# A minibinder against a Saponaria officinalis replication factor A C-terminal domain-containing protein

The binder covers a patch of β-strands, their connecting loops and a short stretch of helix on the replication factor A C-terminal domain-containing protein from Saponaria officinalis. This surface mixes nonpolar side chains with acidic residues and exposed backbone.

Target sequence: METEMYAIIAIDSNKEMTYIVCSVCEKPLHNPLSLCPSCRRNAVSATSFASKRLFRFLISVASDTRVFTVICFDRAAKLLFGCSADEFFNFSQIHPFAAENAGKMLEGEMCRMTLSKPKNGNAQHLRVASVVPFSSGFRPVIQSLKQLYRVSDTS

Starting binder, 63 residues: MSRKERRRKAMRSLRRFLELVVKNYEGATKALIRKIAYNFAEAVGVIPPKDLEKIISDVQALM

A model of the two together, with the target as the first chain:
Amino acid sequence: METEMYAIIAIDSNKEMTYIVCSVCEKPLHNPLSLCPSCRRNAVSATSFASKRLFRFLISVASDTRVFTVICFDRAAKLLFGCSADEFFNFSQIHPFAAENAGKMLEGEMCRMTLSKPKNGNAQHLRVASVVPFSSGFRPVIQSLKQLYRVSDTS
Amino acid sequence: MSRKERRRKAMRSLRRFLELVVKNYEGATKALIRKIAYNFAEAVGVIPPKDLEKIISDVQALM
Repeated sequence: METEMYAIIAIDSNKEMTYIVCSVCEKPLHNPLSLCPSCRRNAVSATSFASKRLFRFLISVASDTRVFTVICFDRAAKLLFGCSADEFFNFSQIHPFAAENAGKMLEGEMCRMTLSKPKNGNAQHLRVASVVPFSSGFRPVIQSLKQLYRVSDTS
Repeated sequence: MSRKERRRKAMRSLRRFLELVVKNYEGATKALIRKIAYNFAEAVGVIPPKDLEKIISDVQALM
């Protein structure tokens, strides 16, 4: 487990930044209409079968010794975005450049990060276990996106 | 370590940091370099603005 200061230099916003899981056990699903087999047997309400989205995206980061790519999952991503993956996905459906703009807002931010080896031994990227933006002026990405599109709407 | 020595070490580290970004990231822009530099300087708190701008200018010249 490594904790140091990193710059975010790029976010891979060309690929989908979220994926679909069972809302109860968080196992991946193929689509939002899929039912989790184990959860289906135990559920008595529609919310037990509901799906949700979690964040998953690649970040290029720099330290003072190397530049490399890491993978950011939901817990760490929520700290940067200030919203759930579902909230971000819904926003991005209304505003098609939202993912690109989110990436631009994060570029150049200095963060303290803890990186860990992925639990899947075949994964090629270290995982962001924790992330704390350093700047006291940092705003969660969703807040900055809402401000950006509000100004665009009024002009 | 003295404040002068901390400043010198921080400036050397920043220069290396920015040069690594320029050399290893084809998408690096002058704006990105400037943003990283200012955020780094805020984090370490010992780099005078004039020295910071000199470092930024030197690194941007490599682009």

The binder's helix 1 lies along the target's A62 to V67 segment, and helix 2 crosses target residues M105 to M110 and reaches F134. Both helices, and the loop between them, meet the target strand carrying A7, I9 and A10.

All structures and binding effects here are computed, and none has been tested experimentally. Each variant mutates the best binder so far, called the parent sequence, and is compared with it.

## 1. L20W

In the L20W variant, the binder's predicted hold on the target is much weaker. L20, in helix 1, rests against the target's loop residues D64 and T65. Tryptophan may be too bulky there, though the variant has no reliable modeled placement to confirm this. Leucine stays.

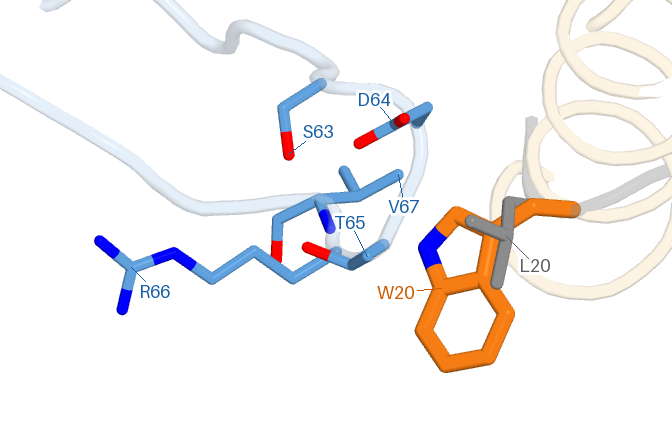
L20W beside target residues S63 to V67, with the old side chain in gray, the new one in orange and the target in blue. Throughout, dashed lines are the polar contacts of just the one model drawn; the discussion ignores those that don't recur across predictions.

## 2. I36L and N39T

The thing to know about I36L with N39T is that the pair is predicted to weaken the interaction. In helix 2, I36 sits against target A7 and G108, while N39 hydrogen-bonds to the G108 backbone and touches M110. Leucine branches differently and threonine has a shorter reach, so either could disturb this fit. The variant's position is uncertain, and neither mutation is kept.

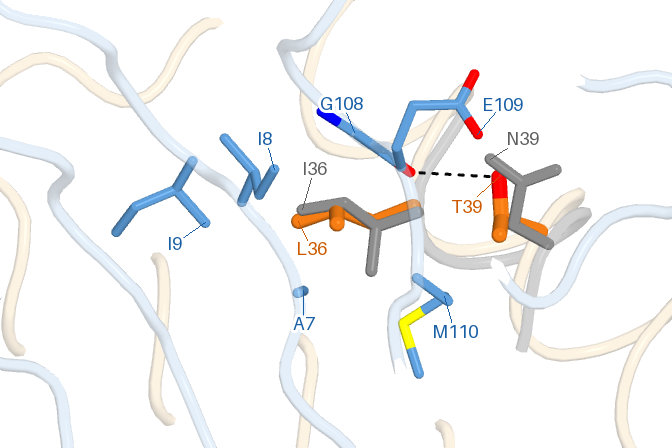
I36L and N39T near target residues A7, G108 and M110.

## 3. A43K

By the model's reckoning, the A43K variant is a weaker binder than the parent sequence. A43, in helix 2, meets the ring of target F134. A long, charged lysine plausibly suits this nonpolar contact less well than a methyl group, although its own contacts cannot be established. Alanine is retained.

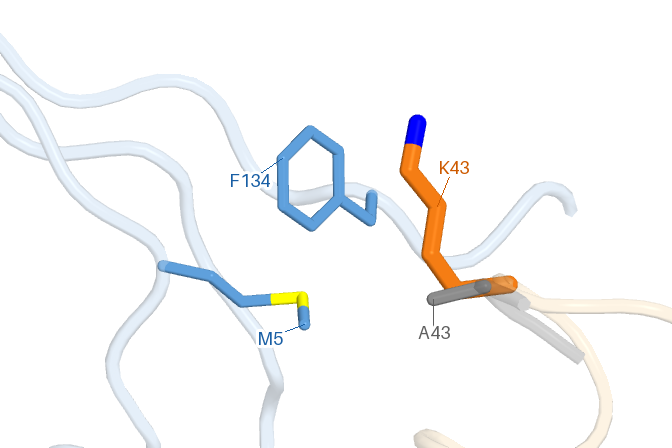
A43K with target residues M5 and F134.

## 4. N39Y and A43F

With N39Y and A43F, the binder's computed hold is weaker. Aromatic rings replace both the amide that bonds to target G108 and the methyl group against target F134. Crowding along helix 2 is possible, but no dependable arrangement emerges and the two effects cannot be separated. Both mutations are dropped.

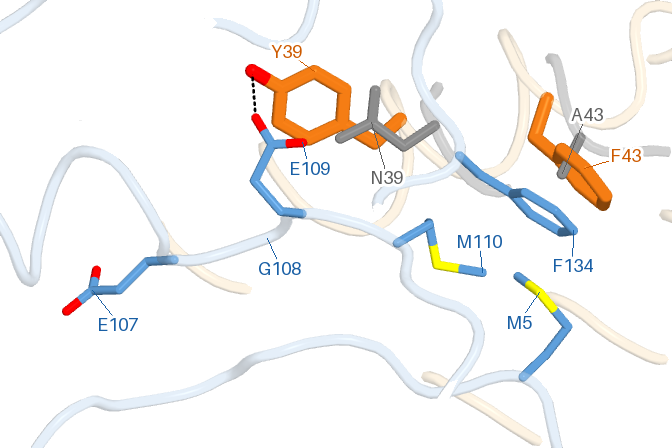
N39Y and A43F near target residues G108, M110 and F134.

## 5. V21L

The point about V21L is that it weakens the modeled interaction. V21, in helix 1, makes a hydrophobic contact with target I9. Leucine is also hydrophobic but longer, which suggests that size and shape matter here. The variant's contacts are unresolved, and valine remains.

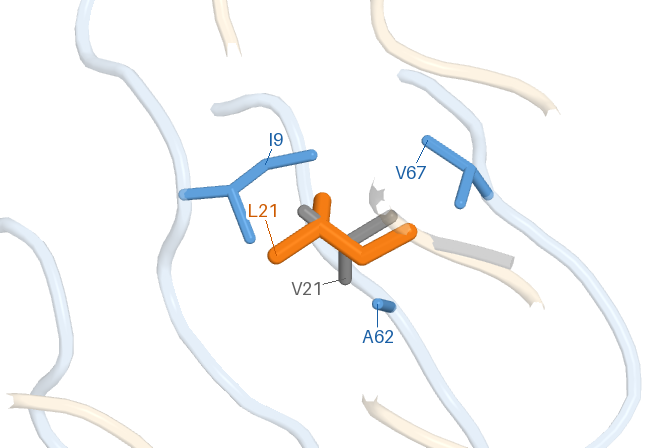
V21L with target residues I9, A62 and V67.

## 6. V21K and E42F

By the model's estimate, the V21K and E42F variant is a far weaker binder than the parent sequence. Lysine puts a charge where valine meets target I9, and phenylalanine replaces a helix 2 glutamate that only grazes target S135 and S136. The loss with V21L makes position 21 a reasonable suspect, but the variant cannot be placed reliably and neither mutation is isolated. Both are discarded.

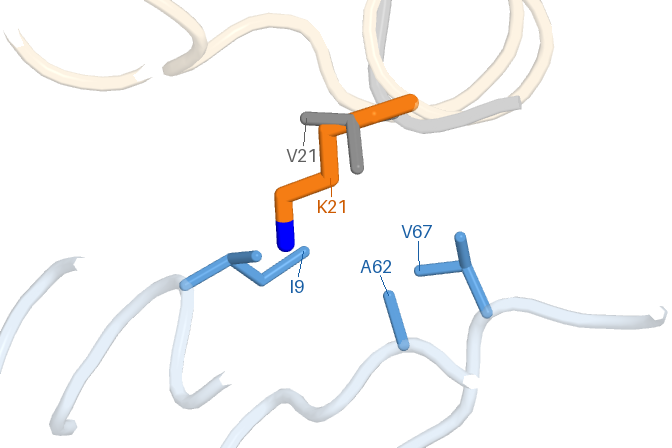
V21K, laid onto the earlier design's pose, near target residues I9, A62 and V67.

## 7. I36K

In the I36K variant, the expected hold on the target is much weaker. I36 covers target A7 and G108, small residues with no charge to offset lysine's. The likely cost is burying an unpaired charge, an inference made without a trustworthy structure of the variant. Isoleucine stays.

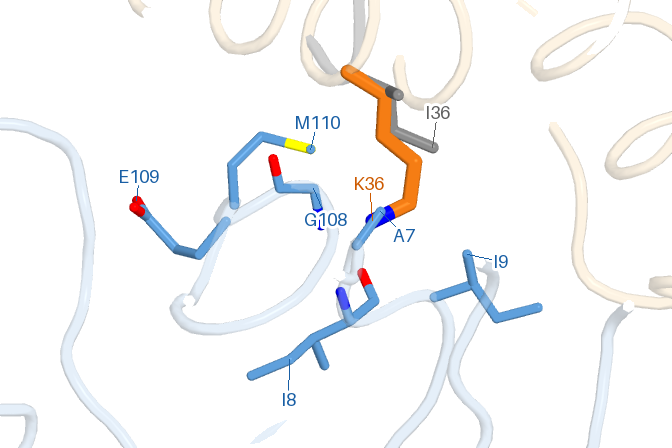
I36K, laid onto the earlier design's pose, near target residues A7, I9 and G108.

## 8. L32R and E42D

What matters about L32R with E42D is that the pair weakens the predicted interaction. L32, in helix 2, leans on target E107. Arginine could in principle pair with that acid, but the model finds no settled arrangement to show it. Losing leucine's nonpolar surface may be costly, though the shorter acid near target S135 and S136 could also contribute. Neither mutation carries forward.

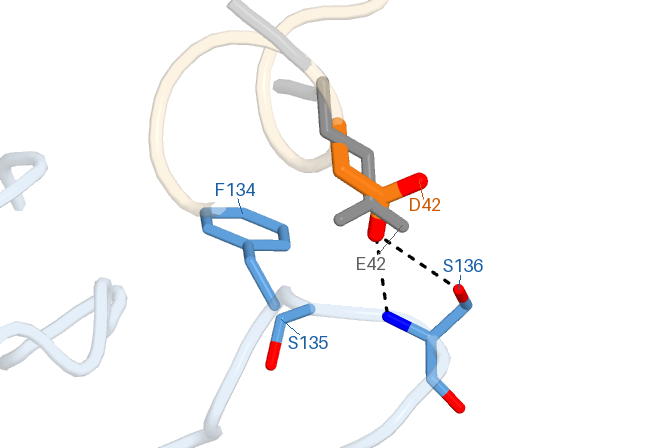
E42D beside target residues F134, S135 and S136.

## 9. Y25H

By the model's reckoning, the Y25H variant is a far stronger binder than the parent sequence. Y25, in the loop between the helices, lies against target I9 and A10. Histidine gives up A10, stays against I9 and adds a hydrogen bond to the I9 backbone. Its smaller ring probably brings a nitrogen to the right distance from the strand, anchoring the loop. Binder L20 also trades its contact with target D64 for one with V67. Y25H joins the parent sequence.

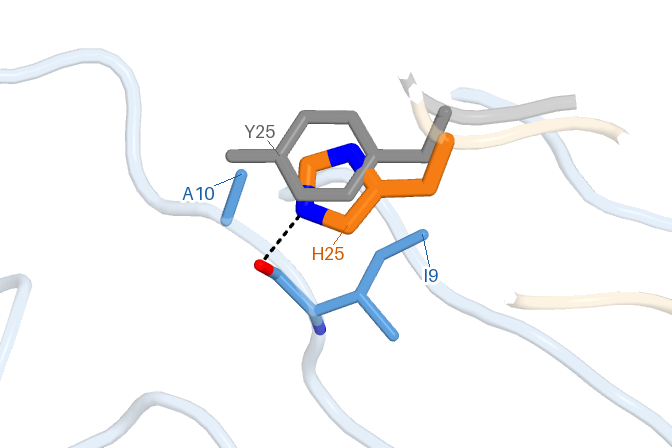
Y25H with target residues I9 and A10.

## 10. F17Q and K35R

In the variant with F17Q and K35R, the predicted hold is much stronger. F17, in helix 1, touches target A7, A62, S63, D64 and M110. Glutamine lets go of A7 and M110 but hydrogen-bonds to the A62 backbone. Nearby, binder S13 gains a hydrogen bond to target D64, and binder L20 returns from V67 to D64.

In helix 2, K35 bonds to the backbone of target M105 and E107 and forms a salt bridge with E109. Arginine loses the bridge but extends the backbone bonding to K104, as suits a group able to donate to several carbonyls at once. Either mutation could account for the gain, and both enter the parent sequence.

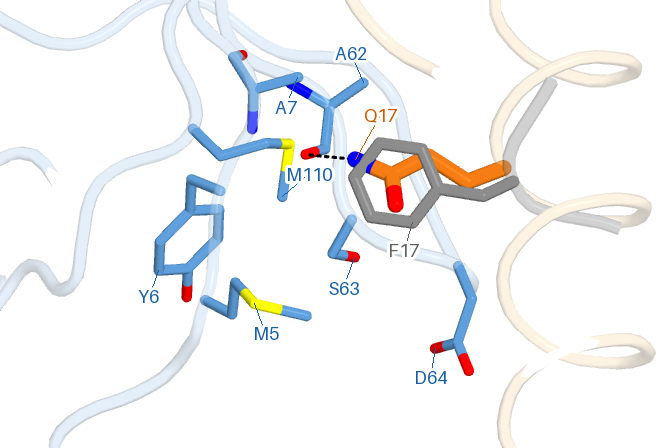
F17Q among target residues A7, A62, S63, D64 and M110.

## 11. L20F and F40M

The thing to know about L20F with F40M is that the pair greatly weakens the computed interaction. Phenylalanine at 20 shifts from target D64 and T65 to T65, R66 and V67. In helix 2, F40 covers target M5 and M110, whereas methionine reaches only M110. Binder S13, Q17 and N39 also lose close contact with target D64, A62 and M110, respectively. A ring at 20 may displace helix 1, consistent with L20W, but the lost M5 contact could matter too. Neither mutation is kept.

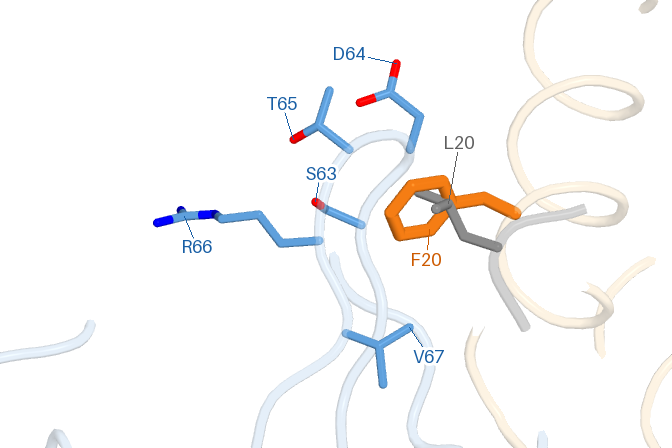
L20F beside target residues S63 to V67.

## 12. E42A

By the model's estimate, the E42A variant binds about as well as the parent sequence. In the parent, E42 now hydrogen-bonds to target S135 and S136, including the S136 backbone, while alanine makes no lasting contact. These bonds probably add little because water can serve the same groups. With no clear gain, glutamate stays.

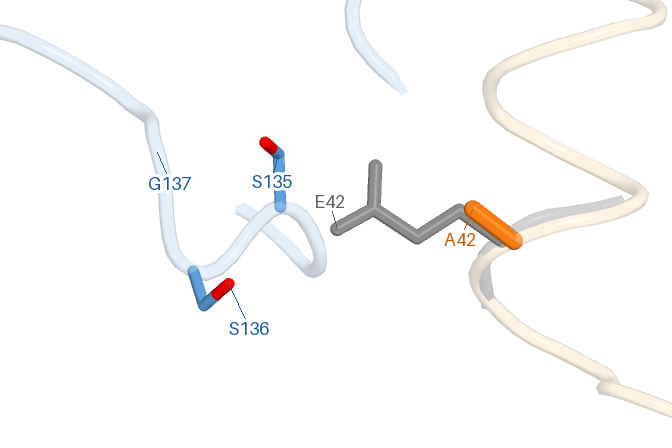
E42A beside target residues S135, S136 and G137.

## 13. S13G and L20N

With S13G and L20N, the binder's modeled hold is weaker. Glycine loses serine's hydrogen bond to target D64 and may make helix 1 less stable. Asparagine leaves target D64 and T65 and bonds to the backbone of S63 and R66, while binder Q17 loses close contact with target A62. The new bonds apparently fail to offset the losses, whichever mutation is responsible. Both are dropped.

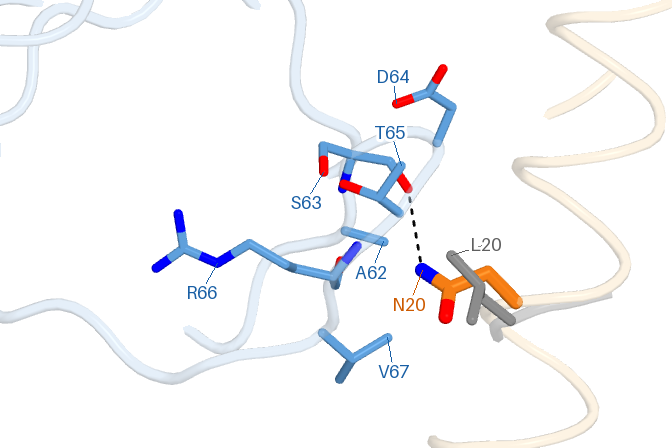
L20N near target residues S63, D64, T65 and R66.

## 14. Q17E

The point about Q17E is that it leaves the predicted interaction about the same. Glutamate still rests against target A62, S63 and D64, but lacks the amide donor and loses the bond to the A62 backbone. That bond therefore seems dispensable, and a negative charge is tolerated even beside D64. The parent keeps glutamine.

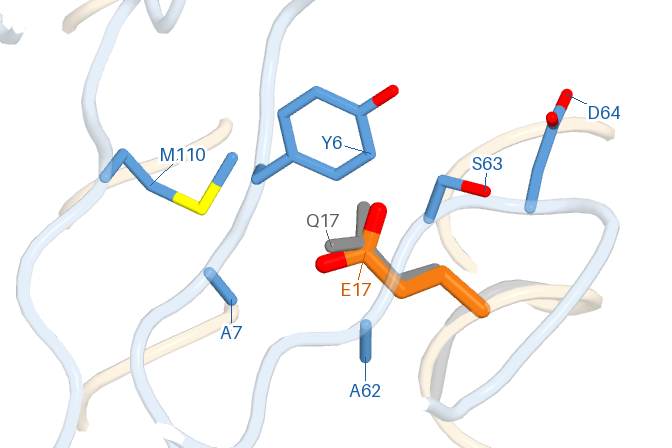
Q17E among target residues A62, S63 and D64.

## 15. N39L

By the model's reckoning, the N39L variant is a far weaker binder than the parent sequence. Leucine resembles asparagine in size but cannot hydrogen-bond to the target's G108 backbone, and it touches E109 instead of M110. Binder R35 also loses its bond to the target K104 backbone, and binder E42 loses one to target S136. Asparagine appears to hold helix 2 in register, which fits the earlier losses with variants containing N39T or N39Y. It is retained.

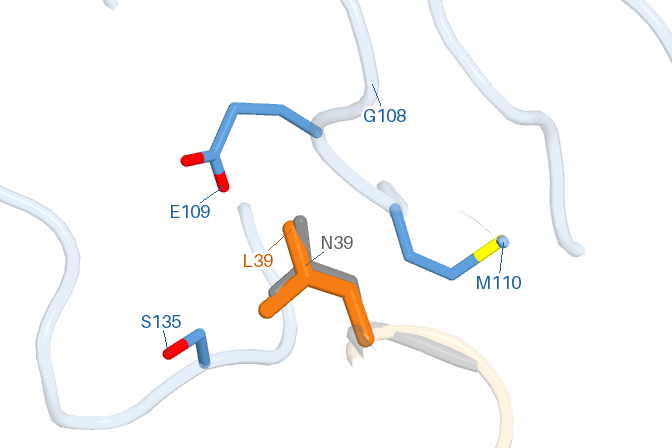
N39L near target residues G108, E109 and M110.

## 16. Q17M and N24F

In the variant with Q17M and N24F, the expected hold is essentially unchanged. Methionine gives up the bond to the target A62 backbone, keeps the contacts with A62, S63 and D64, and reaches M110. Phenylalanine at 24, in helix 1, touches target V67 as asparagine does, and binder R16 gains contact with target D64. Both positions seem tolerant, although opposing effects could cancel. Neither mutation is adopted.

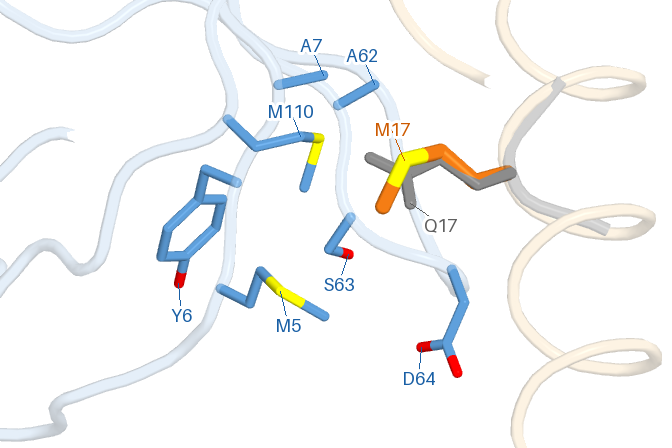
Q17M among target residues A62, S63, D64 and M110.

## 17. L32Q

What matters about L32Q is that it sharply weakens the predicted interaction. In the parent, L32 sits against both target I9 and E107. Glutamine loses these contacts and hydrogen-bonds to the I9 backbone, while binder H25 loses its own bond there. Glutamine may be displacing histidine, so the variant sacrifices nonpolar contact merely to swap bonding partners. A need for a nonpolar side chain would also fit the loss seen with L32R and E42D. Leucine stays.

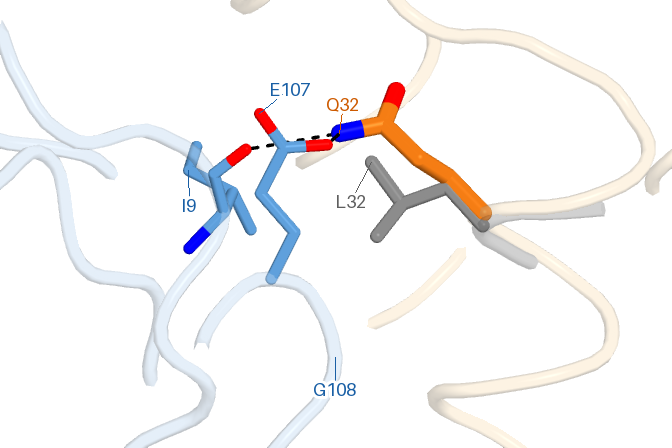
L32Q with target residues I9, E107 and G108.

## The resulting design

The best design carries F17Q, Y25H and K35R. It is predicted to bind far more strongly than the starting binder, and its interface is modeled with confidence.

Final sequence: MSRKERRRKAMRSLRRQLELVVKNHEGATKALIRRIAYNFAEAVGVIPPKDLEKIISDVQALM

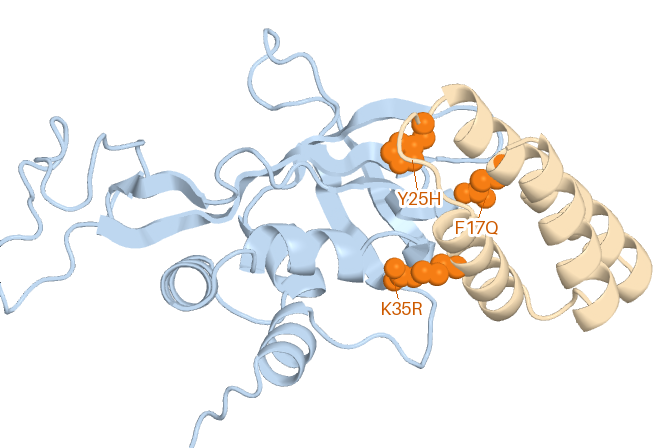
The whole final complex, with the target in pale blue, the binder in pale orange and the side chains that differ from the start as orange spheres.

## What the target wants from a binder

The predictions favor hydrogen bonds to exposed target backbone, set among closely fitting nonpolar side chains. The best-supported polar choices are binder H25 at target I9 and binder N39 at target G108. Binder R35, at the backbone of target K104, M105 and E107, also belongs to the favored design, though its benefit cannot be separated from that of Q17.

Around these bonds, the predictions favor compact aliphatic residues: binder L20 at target D64 and T65, V21 at I9, L32 at I9 and E107, I36 at A7 and G108, and A43 at F134. Binder F40 over target M5 and M110, and binder S13 at target D64, are reasonable to keep, although neither is changed alone.

Binder positions 17 and 42, and possibly 24, allow more freedom. The predictions argue against large rings at 20, longer side chains at 21 or 43, a charge at 36, loss of the amide at 39, and a polar residue at 32 that could compete with H25.